User: The target is a bacterial putative pre-16S rRNA nuclease.

Target sequence: MDILKALGVDYGEVRIGIACSDDLGMFAHPLETVQACEANPIARIAEIIDQKSIEIIVIGMPRSLDGSYGKAAQKVSDFVDKITSAMPTIKVVTQDERFTTTLAQQKLHDAGHSIKSSRHLIDQAAAVEILQSYLDGKKYEPT

Starting nanobody, numbered sequentially along the chain: DVQLVESGGGLVQPGGSLRLSCAASESIANSRLMAWYRQGPGEQRELVAVIFRSGSTKYADSVKGRFTISRDNAKNMVYLLMSNLRPEDTAVYYCNRDFEPPWGQGTQVTVSS

Predicted complex (target, then binder):
């Protein structure tokens, strides 16, 4: 019966895209782009979690085309470890994904945005795709 | 680089109270959060309490209703008021800014009969 408020995260070493679910857990919406070097990303994510009453983080886990996890996946795993260390009560779920940044770029291009002028929107859109994929998967889970 | 100095620990009986203090070498007014952690013997360091820049607070379930975090930005101080202490609260307590290093030496709290 309880609907978990979720945060979608597209991790990058420079910028981190953030998305948030609606109160019904059906649709993901863009929220923010966090600058990893200047913003202290873990502390900023903790602020967002508090402000939005987030109960679960959904973070994208990149896979190579052959289905294996490489260096990019290790960097995501390291980031998850930092989150879990800092905020041990938050649930963290990884969402396997590929090409979410490319998909986000295509959607923004289809809407008329240039890549340069839309960089922060691209990060947020990737986070939306990650979170939406998770939310859509939950709708079809067997009981 | 901020330096954080914890104090106020000691030996206390079960059910007792202590007030921990954390002095910061730099202004904490613009920090996103301040936190208290603890590490018991043979245990991993665990988050105990957080106070955000907004004034919102969060607590570990094990201390909810017994501990109160506060901050005084003018004095660059963070406090942890601990009440109804239990033997399980025995640990070294560390103050932290923004979930980042550095860590201080901490202050020992021992709850024993």
């Amino acid at each position: 019966m309880d609907i978990l408020k979720a945060l979608g995260v597209d991790y990058g070493e420079v910028r981190i895209g953030i998305a948030c679910s609606d109160d019904l857990g059906m649709f993901a919406h863009p929220l923010e782009t966090v600058q990893a070097c200047e913003a202290n990303p873990i502390a900023r994510i903790a602020e967002i979690i508090d402000q939005k009453s987030i109960e679960i983080i959904v973070i994208g886990m990149p896979r190579s085309l052959d289905g294996s996890y490489g260096k990019a996946a290790q960097k995501v795993s390291d980031f998850v470890d930092k989150i879990t260390s800092a905020m041990p009560t938050i649930k963290v779920v990884t969402q396997d994904e590929r090409f979410t940044t490319t998909l986000a770029q295509q959607k923004l291009h289809d809407a008329g945005h240039s890549i340069k002028s839309s960089r922060h929107l691209i990060d947020q859109a990737a986070a939306v795709e990650i979170l939406q994929s998770y939310l859509d998967g939950k709708k079809y889970e067997p009981t | 680089d901020v330096q954080l100095v914890e104090s106020g620990g000691g030996l206390v009986q079960p059910g007792g109270s202590l007030r921990l203090s954390c002095a910061a070498s730099e202004s904490i007014a613009n920090s996103r959060l301040m936190a208290w952690y603890r590490q018991g013997p043979g245990e991993q360091r665990e988050l105990v309490a957080v106070i955000f820049r907004s004034g919102s607070t969060k607590y570990a379930d094990s201390v909810k209703g017994r501990f109160t975090i506060s901050r005084d930005n003018a004095k660059n101080m963070v406090y942890l008021l601990m009440s109804n202490l239990r033997p399980e609260d025995t640990a070294v307590y560390y103050c932290n800014r923004d979930f980042e290093p550095p860590w201080g030496q901490g202050t020992q709290v021992t709850v024993s009969s």

Expert: All structures and binding effects discussed here come from computation, not measurement.

User: The binder's L33, in CDR1, rests against the target's A43. Does L33Y hurt binding?

Expert: Yes, it is predicted to hurt badly. The variant has no reliable placement on the target, so its contacts are unknown. A tyrosine ring may be too bulky for the space leucine occupies against the helix.

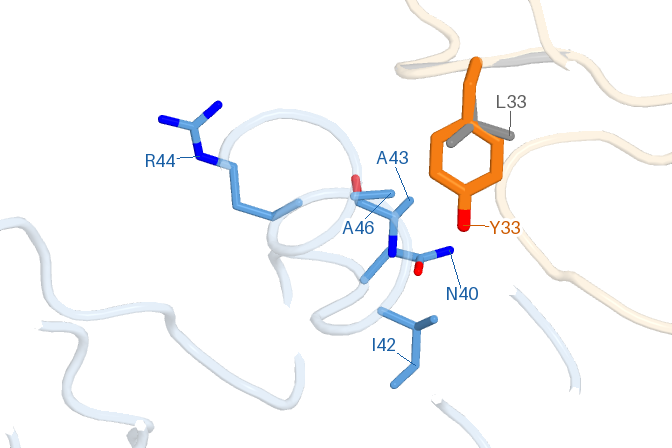
L33Y overlaid on the earlier pose, with the old side chain gray, the new one orange, and target residues including I42, A43 and A46 blue. The close-ups each come from a single predicted structure, whose polar contacts are dashed; the text goes by what most predictions agree on, which may be fewer bonds.

User: In CDR2, S56 hydrogen-bonds to the target's D50. Is S56D an improvement or a regression?

Expert: A large predicted regression, with no dependable binding geometry. The substitution would put one carboxylate beside another, probably replacing a hydrogen bond with repulsion.

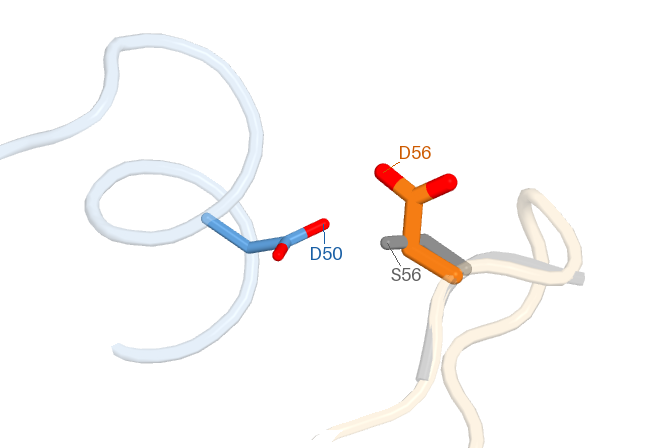
S56D, shown with target residue D50.

User: R32 in CDR1 lies against the target's A43, R44 and E47, forming a salt bridge with E47 while close to the like charge of R44. Would R32K leave binding unaffected?

Expert: No, binding is expected to drop, and the complex becomes uncertain. Lysine keeps the positive charge, which suggests that charge alone is not enough here and that the way the side chain packs matters.

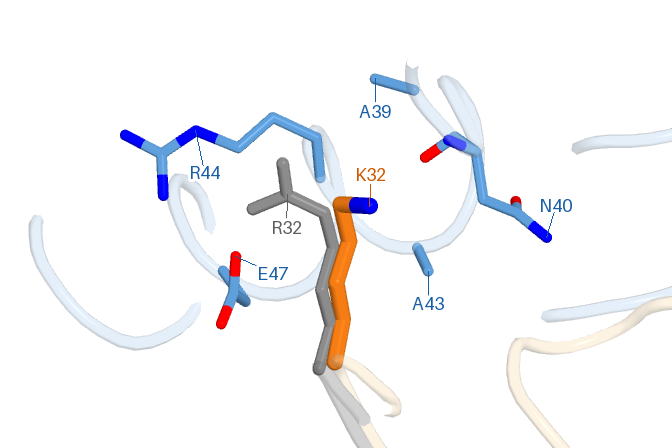
R32K, shown with target residues including A43, R44 and E47.

User: Back at the binder's L33, which touches the target's A43, does L33F hurt binding?

Expert: Yes, predicted binding falls sharply, and no trustworthy arrangement emerges. Phenylalanine lacks tyrosine's hydroxyl yet also fares badly, so the large, rigid ring is the likely problem.

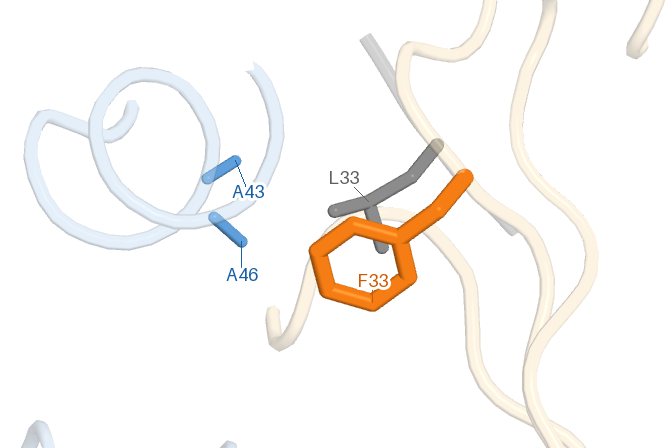
L33F, shown with target residues A43 and A46.

User: F99 in CDR3 sits on the target's I42, A43, A46, A86 and M87. Is F99R a step forward or back?

Expert: A long step back in the predictions, which cannot place this variant with confidence. Those target residues form a nonpolar patch, where arginine would presumably have to shed water with no opposite charge to compensate.

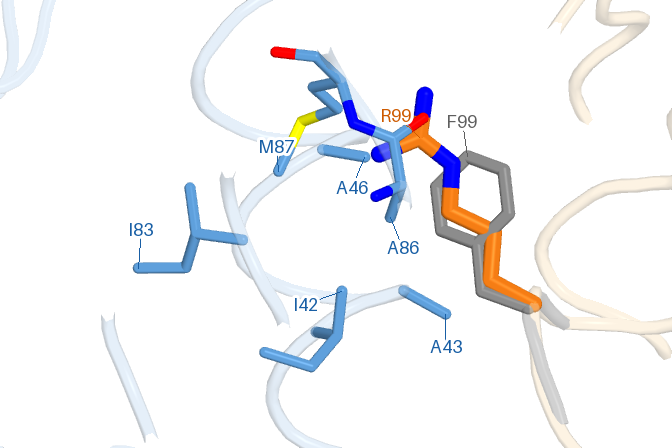
F99R overlaid on the earlier pose, with target residues including I42, A46, A86 and M87.

User: Is it true that F99L, on that same nonpolar patch, would leave binding unaffected?

Expert: No, modelled binding drops, though less than with arginine. The new contacts are unresolved. Leucine is hydrophobic too, but it may cover the patch less well than a broad, flat ring.

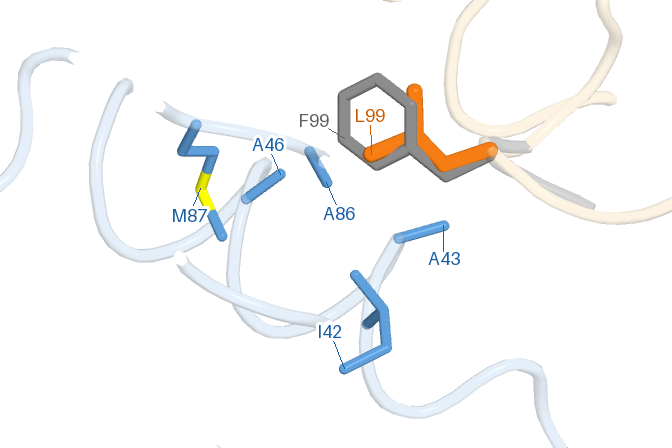
F99L, shown with target residues I42, A43, A46, A86 and M87.

User: F52 in CDR2 lies along the target's A46, E47 and D50. Does F52H hurt binding?

Expert: Yes, the computed loss is large, and the binder has no clear position. Although two of those neighbors are acidic, phenylalanine probably supplies nonpolar packing along the helix that the smaller, more polar histidine cannot match.

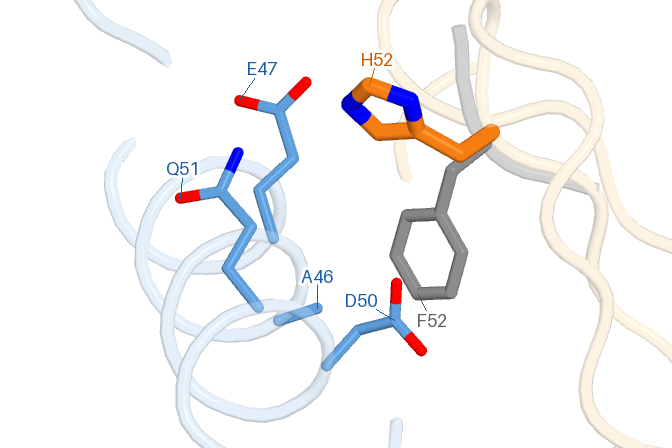
F52H overlaid on the earlier pose, with target residues A46, E47, D50 and Q51.

User: Take F99 again, on the target's I42, A43, A46, A86 and M87. Is F99Y an improvement or a regression?

Expert: A predicted improvement, so F99Y is carried forward in the best design so far. Y99 still meets the target's I42, A46, A86 and M87, though no longer A43. Keeping the aromatic ring likely preserves the fit. No new hydrogen bond appears for the hydroxyl, so the contacts do not explain the gain.

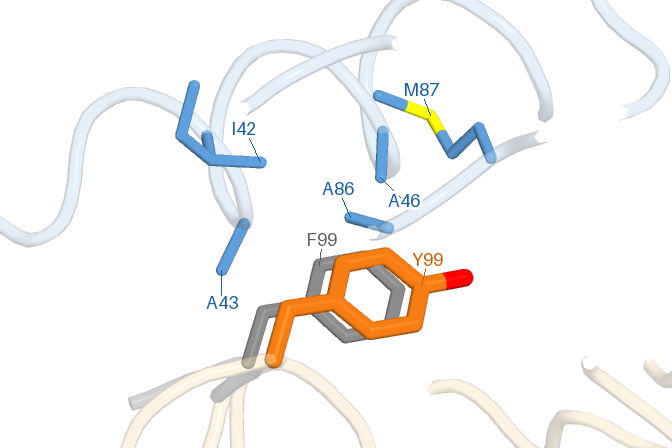
F99Y, shown with target residues I42, A43, A46, A86 and M87.

User: R53 in CDR2 forms a salt bridge with the target's E47. With Y99 in place, would R53Q leave binding unaffected?

Expert: Yes, predicted binding is essentially unaffected. Q53 only grazes the target's E47, which suggests that the salt bridge contributes little, as is common for ion pairs exposed to water. With no clear gain, R53 stays.

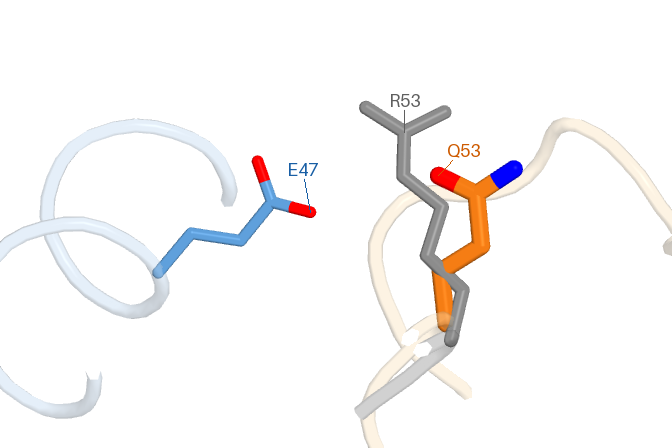
R53Q, shown with target residue E47.

User: Does S56H, replacing the serine that hydrogen-bonds to the target's D50, hurt binding?

Expert: No, computed binding is essentially unchanged. H56 keeps a hydrogen bond to that aspartate and also leans against it. Histidine can apparently stand in for serine as a donor, but the added contact brings no clear benefit, and S56 is kept.

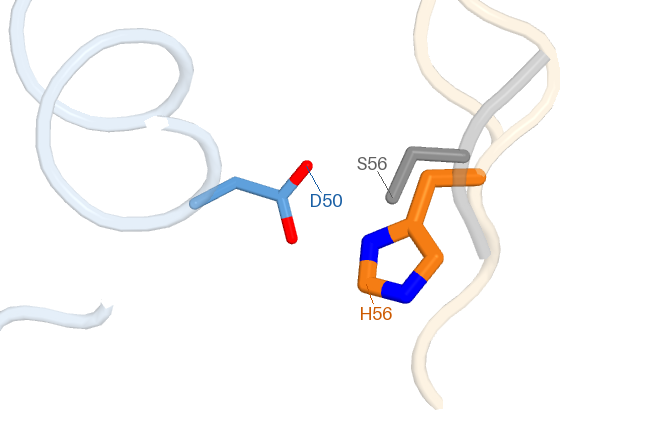
S56H, shown with target residue D50.

User: D98 in CDR3 touches the target's N40 and A43, with a backbone hydrogen bond to N40. Is D98L an improvement or a regression over the best design so far?

Expert: A severe regression in the predictions, leaving no credible complex to inspect. Even a backbone hydrogen bond depends on the loop's shape, and aspartate may support that shape in a way leucine does not.

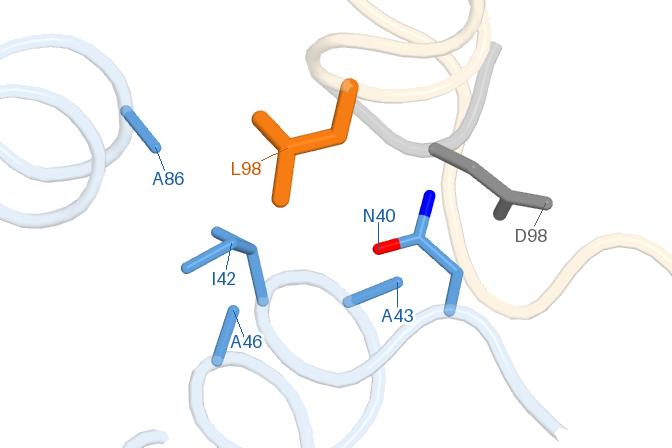
D98L, shown with target residues including N40, I42 and A43.

User: Is it true that S56F, again at the serine bonded to the target's D50, would make no difference?

Expert: No, binding is expected to drop steeply, and the binder's placement is doubtful. Since histidine is tolerated, a ring as such seems acceptable. More likely, phenylalanine crowds the target's carboxylate without offering it a hydrogen bond.

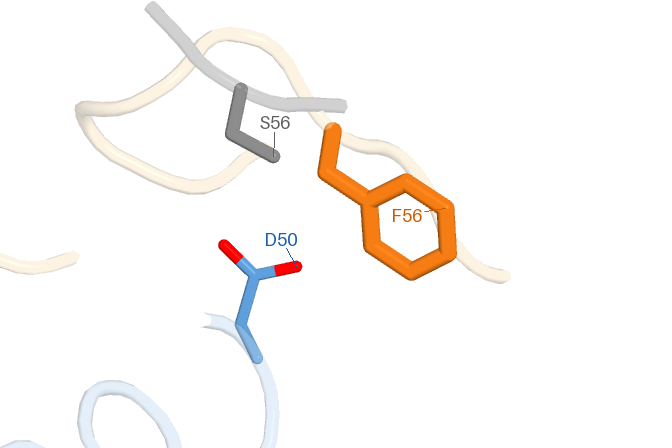
S56F, shown with target residue D50.

User: The binder's Y99 covers the target's I42, A46, A86 and M87. Does Y99D hurt binding?

Expert: Yes, it greatly weakens predicted binding, with no well-defined contacts to report. Aspartate removes the ring and brings a charge to a nonpolar surface. Together with F99R, this suggests that the patch accepts neither sign of charge.

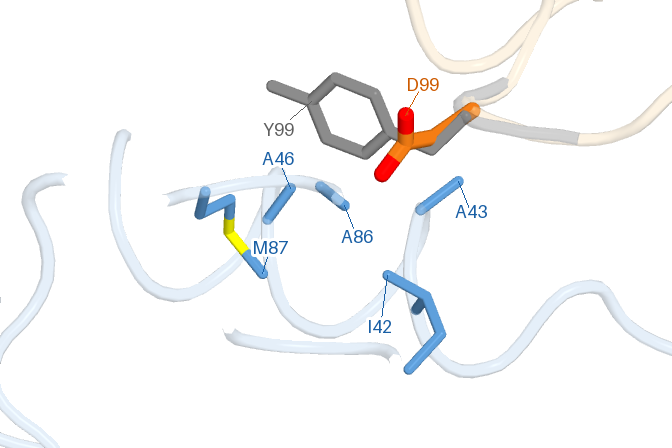
Y99D overlaid on the earlier pose, with target residues I42, A43, A46, A86 and M87.

User: Returning to D98, beside the target's N40 and A43, is D98S a gain or a loss?

Expert: A heavy predicted loss, and the binding arrangement is uncertain. A small polar residue fares badly here, as a hydrophobic one does, so the carboxylate itself may matter, perhaps for the shape of CDR3. The contacts with the target do not settle why.

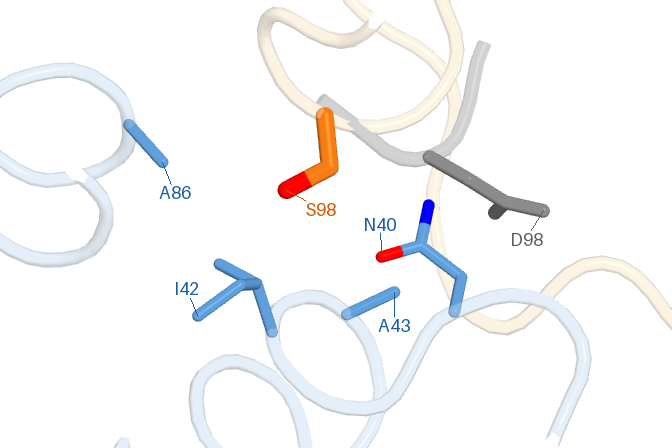
D98S, shown with target residues N40, I42, A43 and A86.

User: R32 still lies across the target's A43, R44 and E47, pairing with E47. Would R32G leave binding as it is?

Expert: No, modelled binding falls a long way, without a convincing fit to the target. Glycine leaves no side chain to cover the helix, and it may also make CDR1 more flexible.

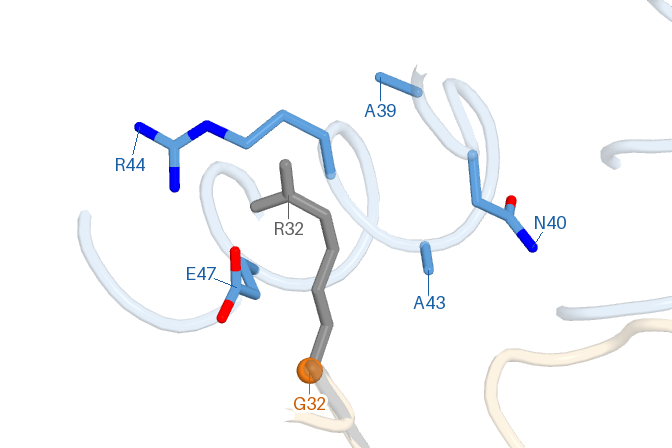
R32G overlaid on the earlier pose, with target residues including A43, R44 and E47.

User: K58 in CDR2 presses against the target's D50 and forms a salt bridge with it. Does K58S hurt binding?

Expert: Yes, severely, according to the prediction, which leaves the binder's position in doubt. Serine is uncharged and probably too short to reach that aspartate. The contrast with R53Q suggests that salt bridges in one interface can differ greatly in value.

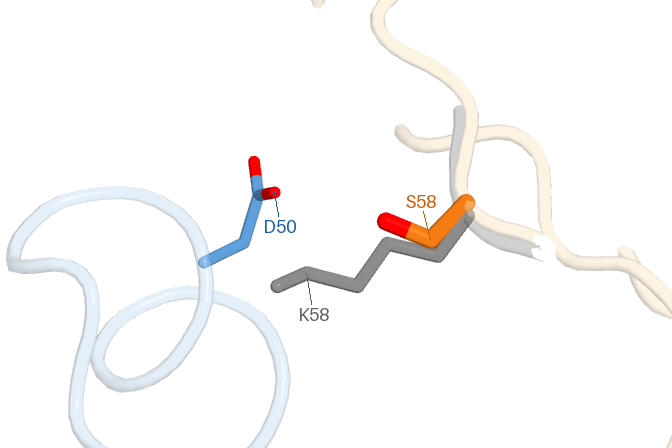
K58S overlaid on the earlier pose, with target residue D50.

User: R32I replaces the arginine that touches the target's A43 and R44 and pairs with E47. Is it an improvement or a regression?

Expert: A predicted improvement, and R32I joins F99Y in the best design so far. I32 keeps contact with the target's A43, R44 and E47, losing both the salt bridge and the like charge beside R44. Packing without that repulsion seems the better trade. This would also account for lysine, which keeps the charge, and glycine, which gives up the packing.

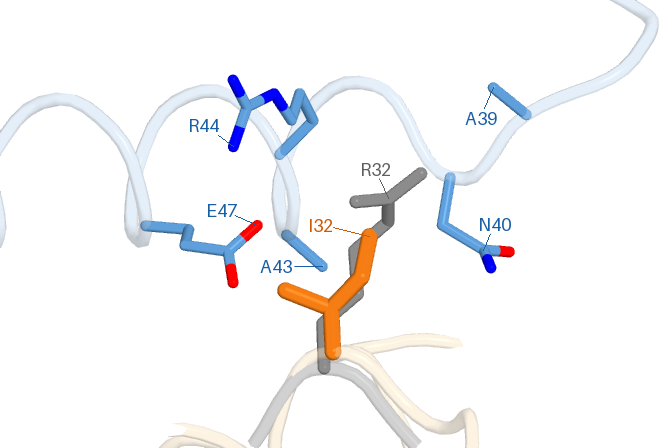
R32I, shown with target residues including A43, R44 and E47.

User: With I32 against the target's A43, R44 and E47, is it true that I32E would leave binding unaffected?

Expert: No, computed binding drops sharply, and no reliable complex is found, so I32 stays. Glutamate might in principle pair with the target's R44, but it would also sit near E47, and it probably sacrifices isoleucine's nonpolar packing.

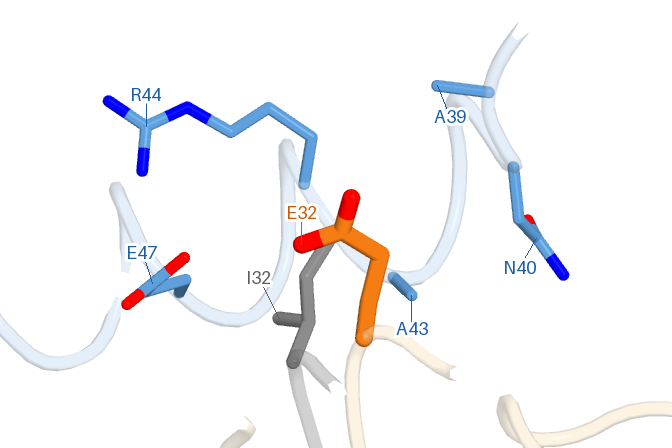
I32E, shown with target residues including A43, R44 and E47.

User: Which design is best overall?

Expert: The one carrying R32I and F99Y. It is predicted to bind far better than the starting nanobody, with moderate confidence in the modelled interface.

Final sequence: DVQLVESGGGLVQPGGSLRLSCAASESIANSILMAWYRQGPGEQRELVAVIFRSGSTKYADSVKGRFTISRDNAKNMVYLLMSNLRPEDTAVYYCNRDYEPPWGQGTQVTVSS

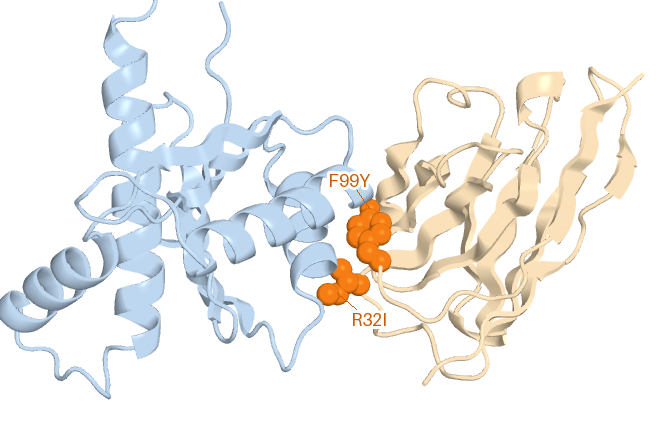
The whole final complex, with the target pale blue, the binder pale orange, and the side chains changed by R32I and F99Y as orange spheres.

User: What does this target want from a binder?

Expert: The predictions favor well-fitted packing along the target helix that carries A43, A46, E47 and D50, and on the neighboring patch around I42 and A86. On the binder, that means an aromatic ring at 99, preferably tyrosine, along with isoleucine at 32, leucine at 33 and phenylalanine at 52.

Among polar residues, they favor lysine at 58 and a hydrogen-bond donor such as serine or histidine at 56, both facing the target's D50. They also favor keeping the binder's D98, while position 53 tolerates glutamine in place of arginine.

They argue against aromatic rings at 33, histidine at 52, glycine or a charge at 32, and leucine or a charge at 99. The other choices to avoid are leucine or serine at 98, aspartate or phenylalanine at 56, and giving up the salt bridge at 58.